Target: a conserved protein from Methanobacteriaceae.

Target sequence: MYSKILLPTDGSKQANKAAEHAIWIARESGAEIIALTVMETSSLVGLPADDLIIRLREMLEEEASRSLEAVKKLVEESGADIKLTVRTDEGSPAEAILRTVEKEGVDLVVMGTSGKHGLDRFLLGSVAEKVVRSAGCPVLVVH

Starting minibinder sequence: SEEEERMKEELISEFLDEFEEVVEEGGDDDLEKLYEEAKASLDFAYENGSSLHMMKKIAKVFTEMVFEIQERDGLPQSKELLKYLN

Predicted complex (target, then binder):
């Protein structure tokens, strides 16, 4: 029985598939959902153009907003009475996910196998791999 | 991972075909400066292990900056650079 589900999202189709599974589980269990998007600001460190960094940050913020709106819409369209909390964090996605599991007492992570984050797409994505390896709760990885 | 995503898509398509030949044969100081900044930024990102996804965002941002300068200065937009906005 789950009470608090973490749903990392980057707005990708795989993330939306994971969201549908999280919503179904929350409806059946009464769990709340925390939707988390992570701006990959670790990639901005040391770039040699200040105006590039500013624009990249703005782009990441806009993408984060769109990703969370997509989850809100999926919850609304489901018609389920689900408590949804949305969160934006910064830095490395895997570390932000793991921190959130610990801090919020998450008892299930539901996430996609890969996203927009650019590792070998023929295997489990590096974020999902790190989370599966290190999370202190069950992880459901959705293809 | 292998081939580092095709050498990060051949360092973002030969740095956008040399920033579309420094936006069609140079002559604008701001565009030439922008080209040098973009090249330095992509090289830095590549050498420091940035993902292909992030390098594409960098290229997109610089392409948008080219269009801002072109619009400011009344220059025609480069159709070849528009191909890199996706």
């Amino acid at each position: 029985m789950y009470s608090k589900i973490l749903l990392p999202t980057d707005g990708s189709k795989q993330a939306n598939k994971a969201a549908e599974h999280a919503i179904w589980i929350a409806r059946e269990s009464g769990a709340e959902i925390i939707a988390l998007t992570v701006m990959e600001t670790s990639s901005l460190v040391g770039l040699p153009a200040d105006d590039l960094i500013i624009r990249l940050r703005e782009m990441l913020e806009e993408e984060a907003s769109r990703s969370l709106e997509a989850v809100k819409k999926l919850v609304e369209e489901s018609g389920a009475d689900i408590k949804l909390t949305v969160r934006t964090d910064e830095g490395s996605p895997a570390e932000a996910i793991l921190r959130t599991v610990e801090k919020e007492g998450v008892d299930l992570v539901v996430m996609g196998t890969s996203g927009k984050h650019g590792l070998d797409r023929f295997l489990l994505g590096s974020v999902a791999e790190k989370v599966v390896r290190s999370a202190g709760c069950p992880v459901l990885v959705v293809h | 991972s292998e081939e580092e995503e095709r050498m990060k898509e051949e360092l973002i398509s030969e740095f956008l075909d040399e920033f579309e030949e420094v936006v069609e044969e140079g002559g604008d100081d701001d565009l030439e400066k922008l080209y040098e900044e973009a090249k330095a930024s992509l090289d830095f990102a590549y050498e420091n292990g940035s993902s292909l996804h992030m390098m594409k965002k960098i290229a997109k941002v610089f392409t948008e900056m080219v269009f801002e300068i072109q619009e400011r200065d009344g220059l025609p937009q480069s159709k070849e650079l528009l191909k890199y906005l996706n």

All structures and outcomes here were computed, with a prediction rather than an assay deciding each comparison.

## Candidate 1

The substitution p.Ser50Phe replaced a binder loop serine that grazed target Ser43. Predicted binding was essentially unchanged, and the starting design remained the reference. Phe50 lay against target Ser43 and Leu47, while binder Met54 lost target Leu56, so the gain and loss may have cancelled.

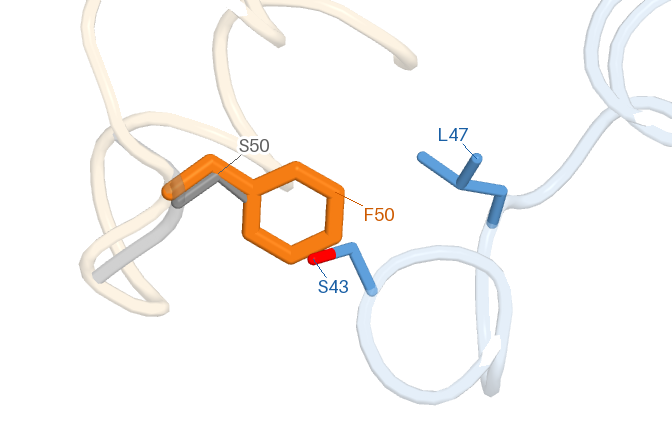
The p.Ser50Phe site, with the old side chain in gray, the new one in orange, and target Ser43 and Leu47 in blue. Throughout, dashed lines are the polar contacts of just the one model drawn; a bond that most other predictions lack is treated as absent in the text.

## Candidate 2

In helix 3, p.His53Lys changed a residue that rested on target His117. The calculation had no real preference, and the reference stood. Lys53 formed a salt bridge with target Asp10, but binder Met54 again lost target Leu56, possibly offsetting the new charge pair.

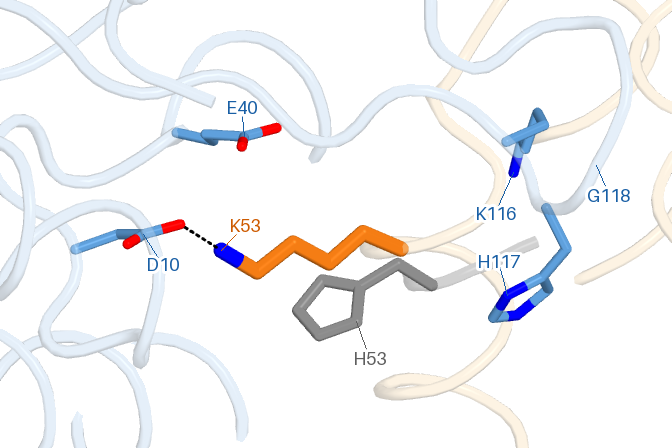
The p.His53Lys site with target Asp10, Glu40, Lys116 and His117.

## Candidate 3

In helix 2, p.Phe44Trp enlarged a ring that covered target loop residues Gly46, Leu47 and Pro48. The predicted effect was neutral, and Phe44 was kept. Tryptophan touched target Val45, Gly46 and Leu47, suggesting that this loop accepted either aromatic face and that the larger one merely moved the contact.

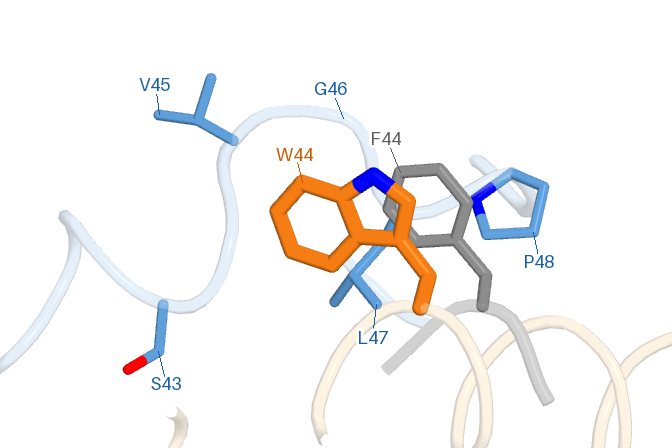
The p.Phe44Trp site beside target Val45, Gly46, Leu47 and Pro48.

## Candidate 4

This candidate carried p.Glu2Lys + p.Ser51Asp + p.Lys57Ala. Neither Glu2 in helix 1 nor loop residue Ser51 had a steady target contact, whereas Lys57 in helix 3 lay along target Met59 and Leu60 and paired with Glu63. The modelled interaction got stronger, and this became the reference.

Lys2 stayed clear of the target, Asp51 brushed target Lys116, and Ala57 only just reached target Leu56 and Met59. Binder His53 gained a hydrogen bond to target Glu63, which may have compensated for the lost salt bridge. No single substitution could be credited.

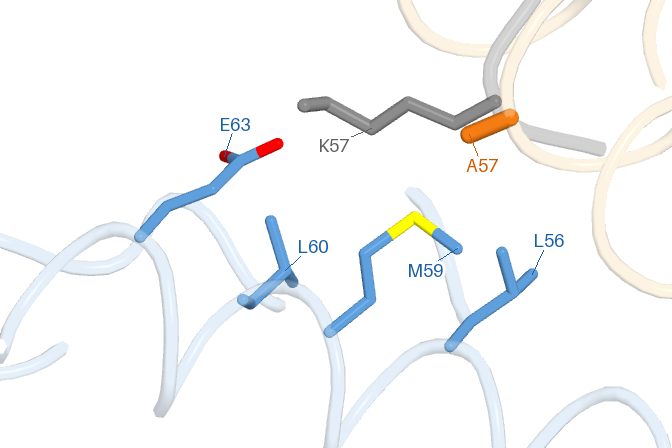
The p.Lys57Ala site with target Leu56, Met59, Leu60 and Glu63.

## Candidate 5

Next, p.Asp51Pro replaced the loop aspartate that lightly touched target Lys116. By the model, the candidate was far less likely to bind, and it was dropped. No reliable pose emerged. Proline restricts the backbone and may have disturbed the approach to helix 3 in this particular sequence.

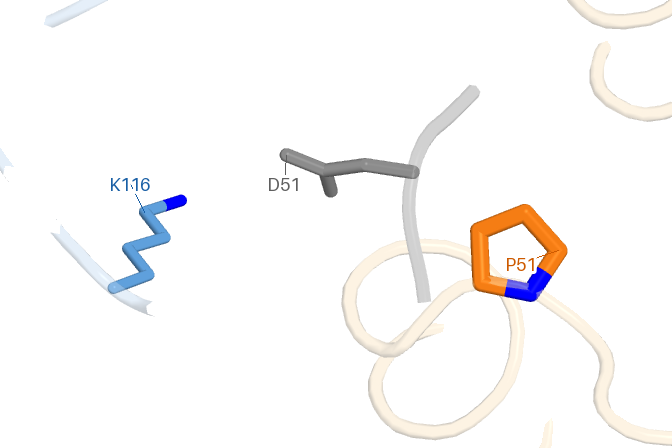
The p.Asp51Pro variant laid onto the reference pose, near target Lys116.

## Candidate 6

In helix 3, p.Glu68Leu replaced the salt-bridge partner of target Arg55. The predicted effect was strongly negative, so Glu68 stayed. The binder could not be placed with confidence. Leucine cannot pair with arginine's positive charge, which plausibly accounted for the loss.

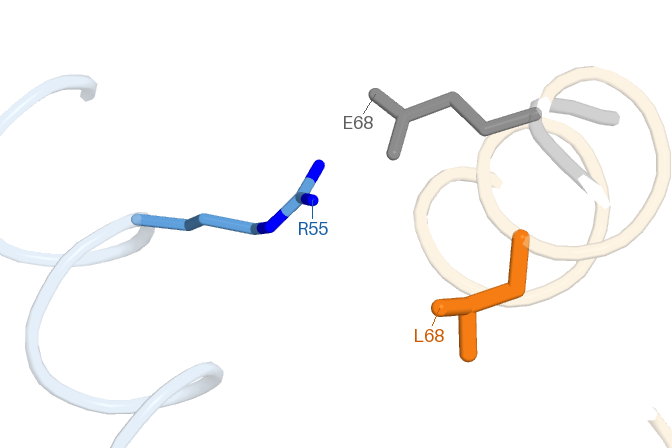
The p.Glu68Leu variant laid onto the reference pose, with target Arg55.

## Candidate 7

The pair p.Ala40Tyr + p.His53Asn changed a helix 2 alanine that grazed target Pro48 and the histidine hydrogen-bonded to target Glu63. The calculation heavily disfavored it, and neither was kept. Tyr40 packed against target Pro48, but Asn53 had no lasting contact. The shorter asparagine may have failed to reach its partner, although a cost from the bulky tyrosine was also possible.

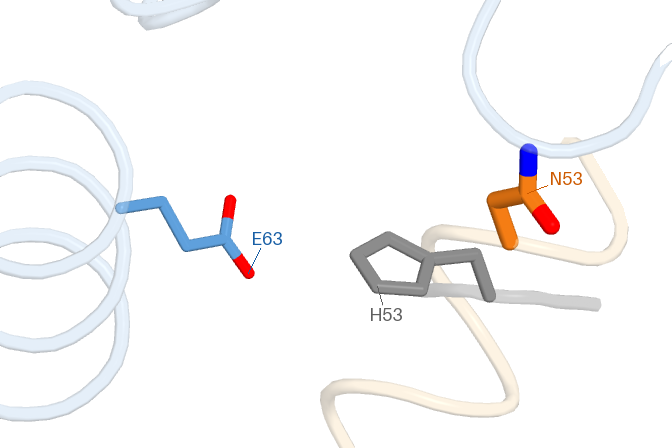
The p.His53Asn site with target Glu63.

## Candidate 8

In helix 2, p.Glu32Arg reversed the charge of a residue with no steady target contact. It was predicted to diminish binding sharply and was discarded. The model found no dependable pose, and the contacts offered no explanation.

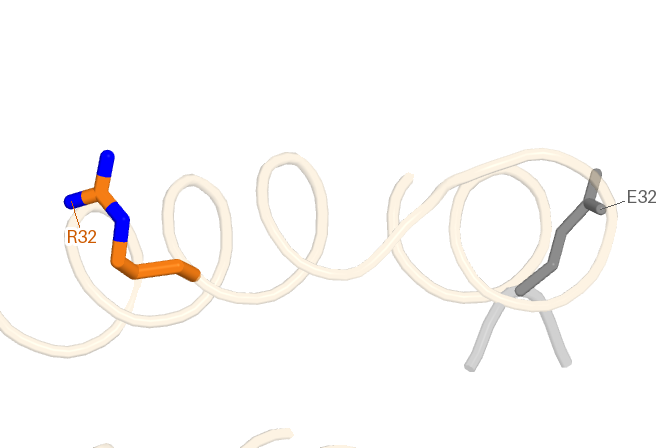
The p.Glu32Arg variant laid onto the reference pose, with no target residue close enough to draw.

## Candidate 9

Three substitutions came together in p.Ala40Tyr + p.Phe44Trp + p.Val61Lys. Ala40 grazed target Pro48, Phe44 covered target Gly46 to Pro48, and Val61 in helix 3 sat against target Leu52, Arg55 and Leu56. The modelled interaction became much weaker, leaving the reference in place.

No convincing complex was predicted. A lysine among two leucines and an arginine would bury charge near a like charge, making it a reasonable suspect. Trp44 had been neutral alone, but Tyr40 also featured in candidate 7 and could have contributed.

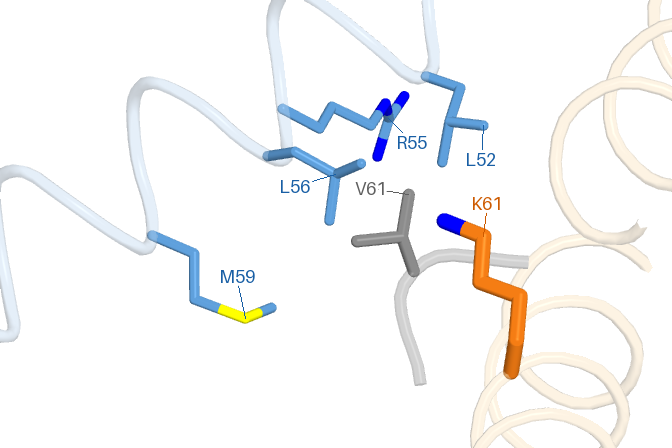
The p.Val61Lys site laid onto the reference pose, with target Leu52, Arg55, Leu56 and Met59.

## Candidate 10

In p.Ser41Glu + p.Phe44Leu + p.Glu68Asp, the original serine and phenylalanine of helix 2 met the target loop around Pro48, and the glutamate paired with target Arg55. Predicted binding fell steeply, and the set was dropped. The pose was uncertain. Added charge beside the loop, loss of the aromatic face and a shorter reach toward the arginine were all possible causes.

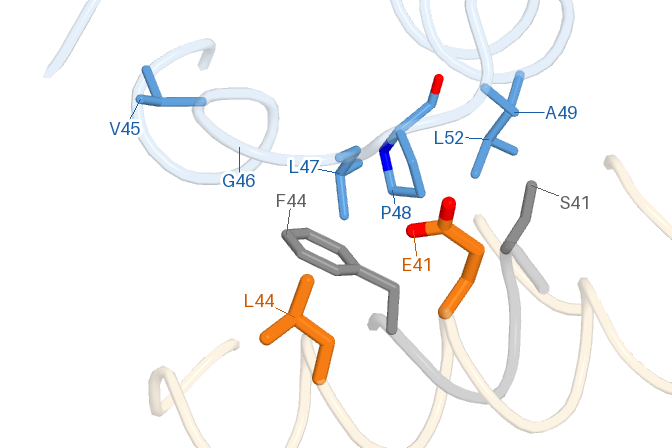
The p.Ser41Glu + p.Phe44Leu sites with target Val45 through Ala49 and Leu52.

## Candidate 11

The pair p.Ala57Lys + p.Leu81Phe changed an alanine in slight contact with target Leu56 and Met59 and a helix 4 leucine with no steady target contact. The calculation favored it, and it became the reference.

The restored Lys57 lay along target Met59 and Leu60 and regained its salt bridge with Glu63, though it also neared the like charge of target Lys116. Binder His53 lost its bond to target Glu63, and Phe81 stayed off the interface. Lysine's hydrocarbon stem and charged tip seemed to suit this mixed patch, but an indirect effect of Phe81 was not excluded.

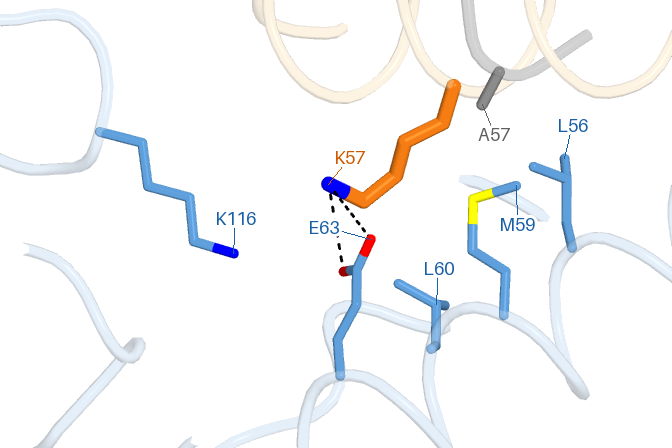
The p.Ala57Lys site with target Leu56, Met59, Leu60, Glu63 and Lys116.

## Candidate 12

With p.Ala40Ile + p.Lys60Gly, the alanine bordering target Pro48 changed along with a helix 3 lysine resting on target Met59. The model rated binding far less likely, and both were discarded. It gave no trustworthy pose. Glycine would remove the side-chain contact and could loosen the helix, while branched isoleucine might crowd the target loop.

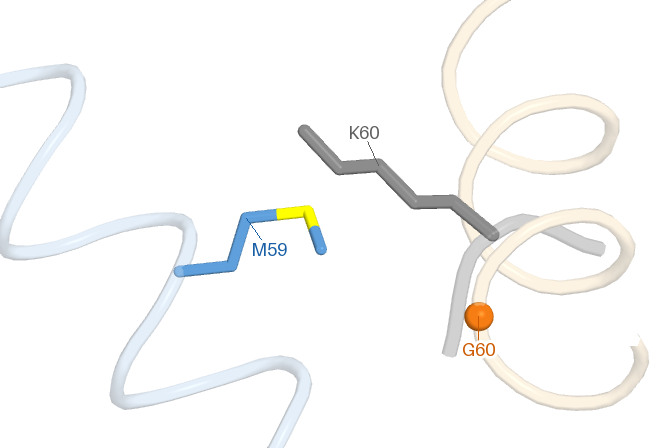
The p.Lys60Gly site laid onto the reference pose, with target Met59.

## Candidate 13

The substitution p.Asp51Pro was made again, now with Lys57 and Phe81 present and with Asp51 near the like charge of target Glu40. It was predicted to boost binding and was carried into the reference.

Pro51 lightly touched target Glu40 and Ser43. Binder His53 packed against target Glu40 and hydrogen-bonded to it, and binder Ile58 gained target Leu47. Binder Met7, His53 and Met54 lost target Leu119, Lys116 and Leu56, respectively. Removing the acid probably relieved repulsion and let His53 engage the glutamate. In candidate 5 the replaced aspartate had instead bordered a target lysine, which may explain the opposite outcome.

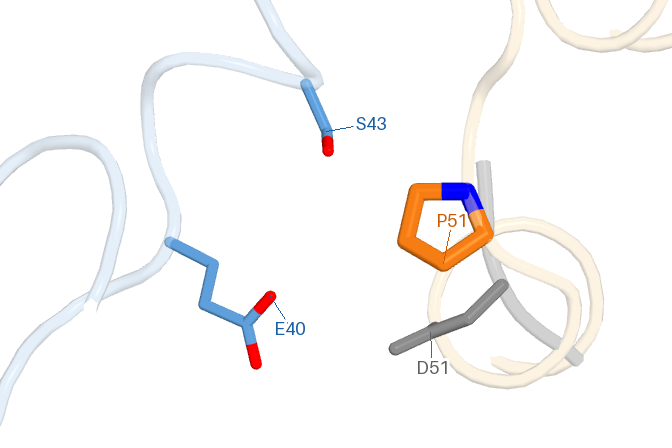
The p.Asp51Pro site with target Glu40 and Ser43.

## Candidate 14

In helix 3, p.Lys57Val replaced the lysine spanning target Met59, Leu60 and Glu63. The modelled interaction weakened greatly, so Lys57 stayed. Val57 touched target Leu56 and Met59, binder Ile58 gained target Leu56, and binder His53 lost its packing against target Glu40. The new nonpolar contacts apparently did not repay the lost salt bridge. Alanine had been tolerated here, but in a different sequence where His53 took over target Glu63.

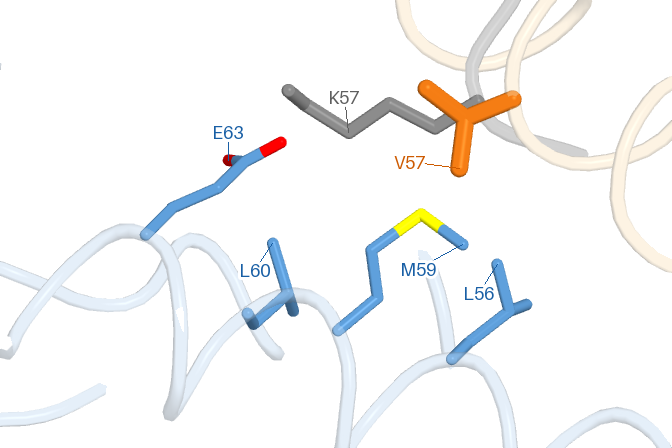
The p.Lys57Val site with target Leu56, Met59, Leu60 and Glu63.

## Candidate 15

In helix 2, p.Glu36Lys reversed a charge that had no steady target partner. The predicted effect was large and negative, and the reference held. Lys36 also made no lasting contact, but the pose shifted and binder His53 no longer packed against target Glu40. The cause seemed indirect, perhaps electrostatic.

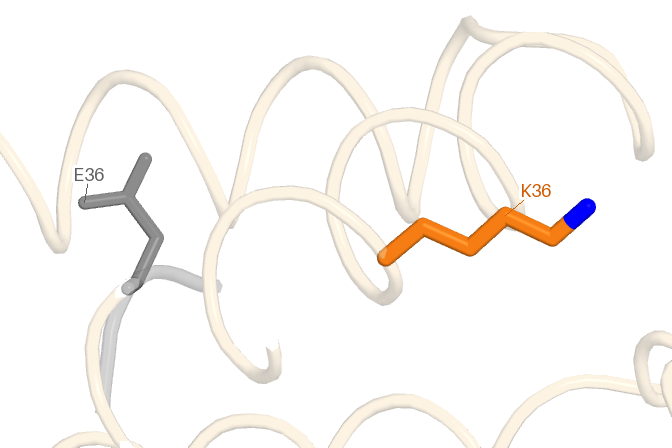
The p.Glu36Lys site with the old binder laid onto the new pose and no target residue close enough to draw.

## Candidate 16

The pair p.Arg6Lys + p.Leu42Phe altered helices 1 and 2 at positions without steady target contacts. It was strongly disfavored by the calculation and set aside. No pose was reliable, and the contacts did not explain why. The larger ring may have upset the binder's own packing.

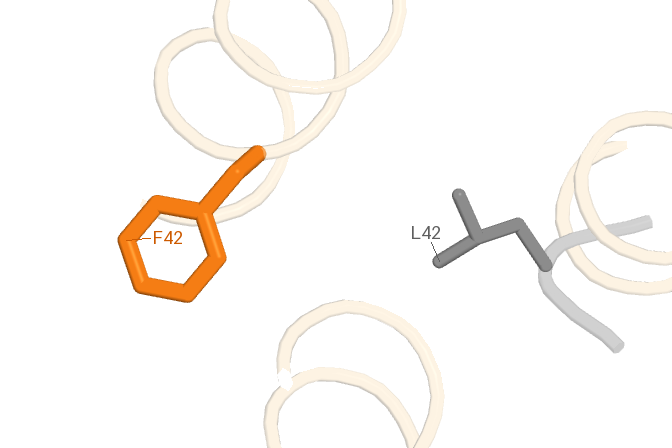
The p.Leu42Phe site laid onto the reference pose, with no target residue close enough to draw.

## Candidate 17

In p.Ser41Asn + p.Met54Ile, the original serine met target Pro48 and the helix 3 methionine met target Ser43. The pair was predicted to diminish binding severely, and neither was retained. The binder's placement was unresolved. Asparagine may have been too large beside the proline, or isoleucine too short and stiff to stand in for methionine.

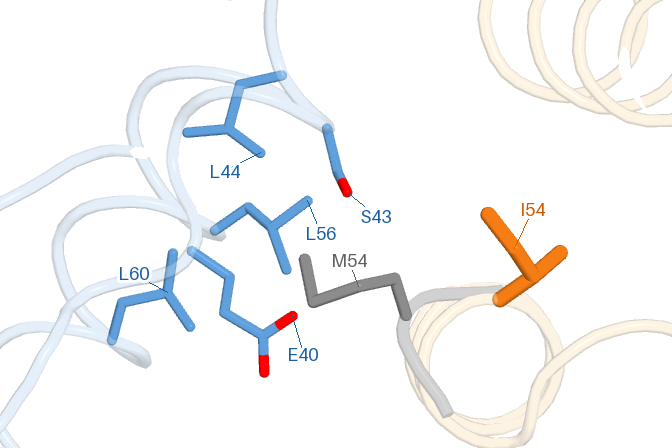
The p.Met54Ile site laid onto the reference pose, with target Glu40, Ser43, Leu44, Leu56 and Leu60.

## Candidate 18

The pair p.Ala40Met + p.Glu64Met replaced the alanine grazing target Pro48 and a helix 3 glutamate with no steady target contact. Binding was much less likely, by the model, and the reference stood. No clear pose emerged. Crowding at position 40 or loss of a negative charge could have been responsible.

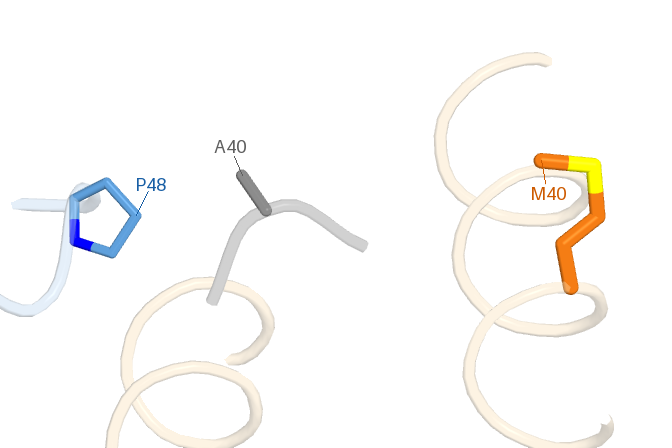
The p.Ala40Met site laid onto the reference pose, with target Pro48.

## Overall result

Candidate 13 was the best design, with a modelled interaction far stronger than the start's and a confidently predicted interface. Its net substitutions were p.Glu2Lys + p.Ser51Pro + p.Leu81Phe.

Final sequence: SKEEERMKEELISEFLDEFEEVVEEGGDDDLEKLYEEAKASLDFAYENGSPLHMMKKIAKVFTEMVFEIQERDGLPQSKEFLKYLN

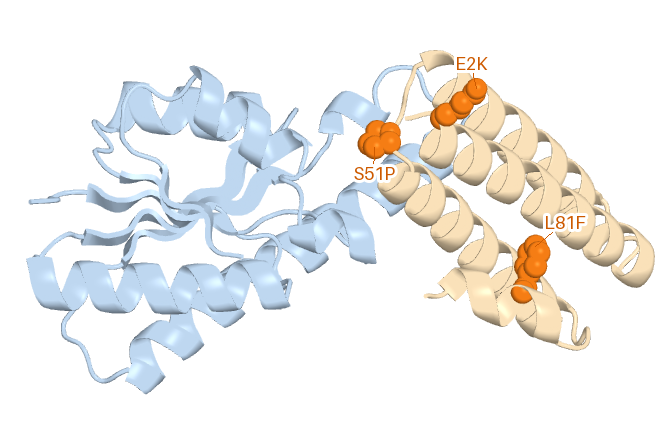
The final complex, with the target in pale blue, the binder in pale orange, and side chains differing from the start as orange spheres.

## What the predictions favored

The predictions favored a nonpolar face on binder helix 3, flanked by complementary charges. Binder Ile58, Val61, Phe62 and Met65 together covered target Leu47, Asp51, Leu52, Arg55 and Leu56. On either side, binder Glu68 paired with target Arg55 and binder Lys57 with target Glu63, while Lys57 and Lys60 both rested on target Met59.

Along the target loop from Gly46 to Ala49, the favored binder offered an aromatic ring at position 44, small residues at 40 and 41, and Glu37 against target Ala49. Nearby, binder His53 hydrogen-bonded to target Glu40 and binder Met54 met target Ser43. Proline at binder position 51 was favored over aspartate only once Lys57 and Phe81 were present.

The calculation argued against leucine at binder position 68, valine at 57, and reversing the charges of Glu32 or Glu36, even though those two lacked steady target contacts. Bulk at 40 or 41, isoleucine at 54, glycine at 60 and lysine at 61 also looked worth avoiding, with less certainty because each was tested only alongside other substitutions.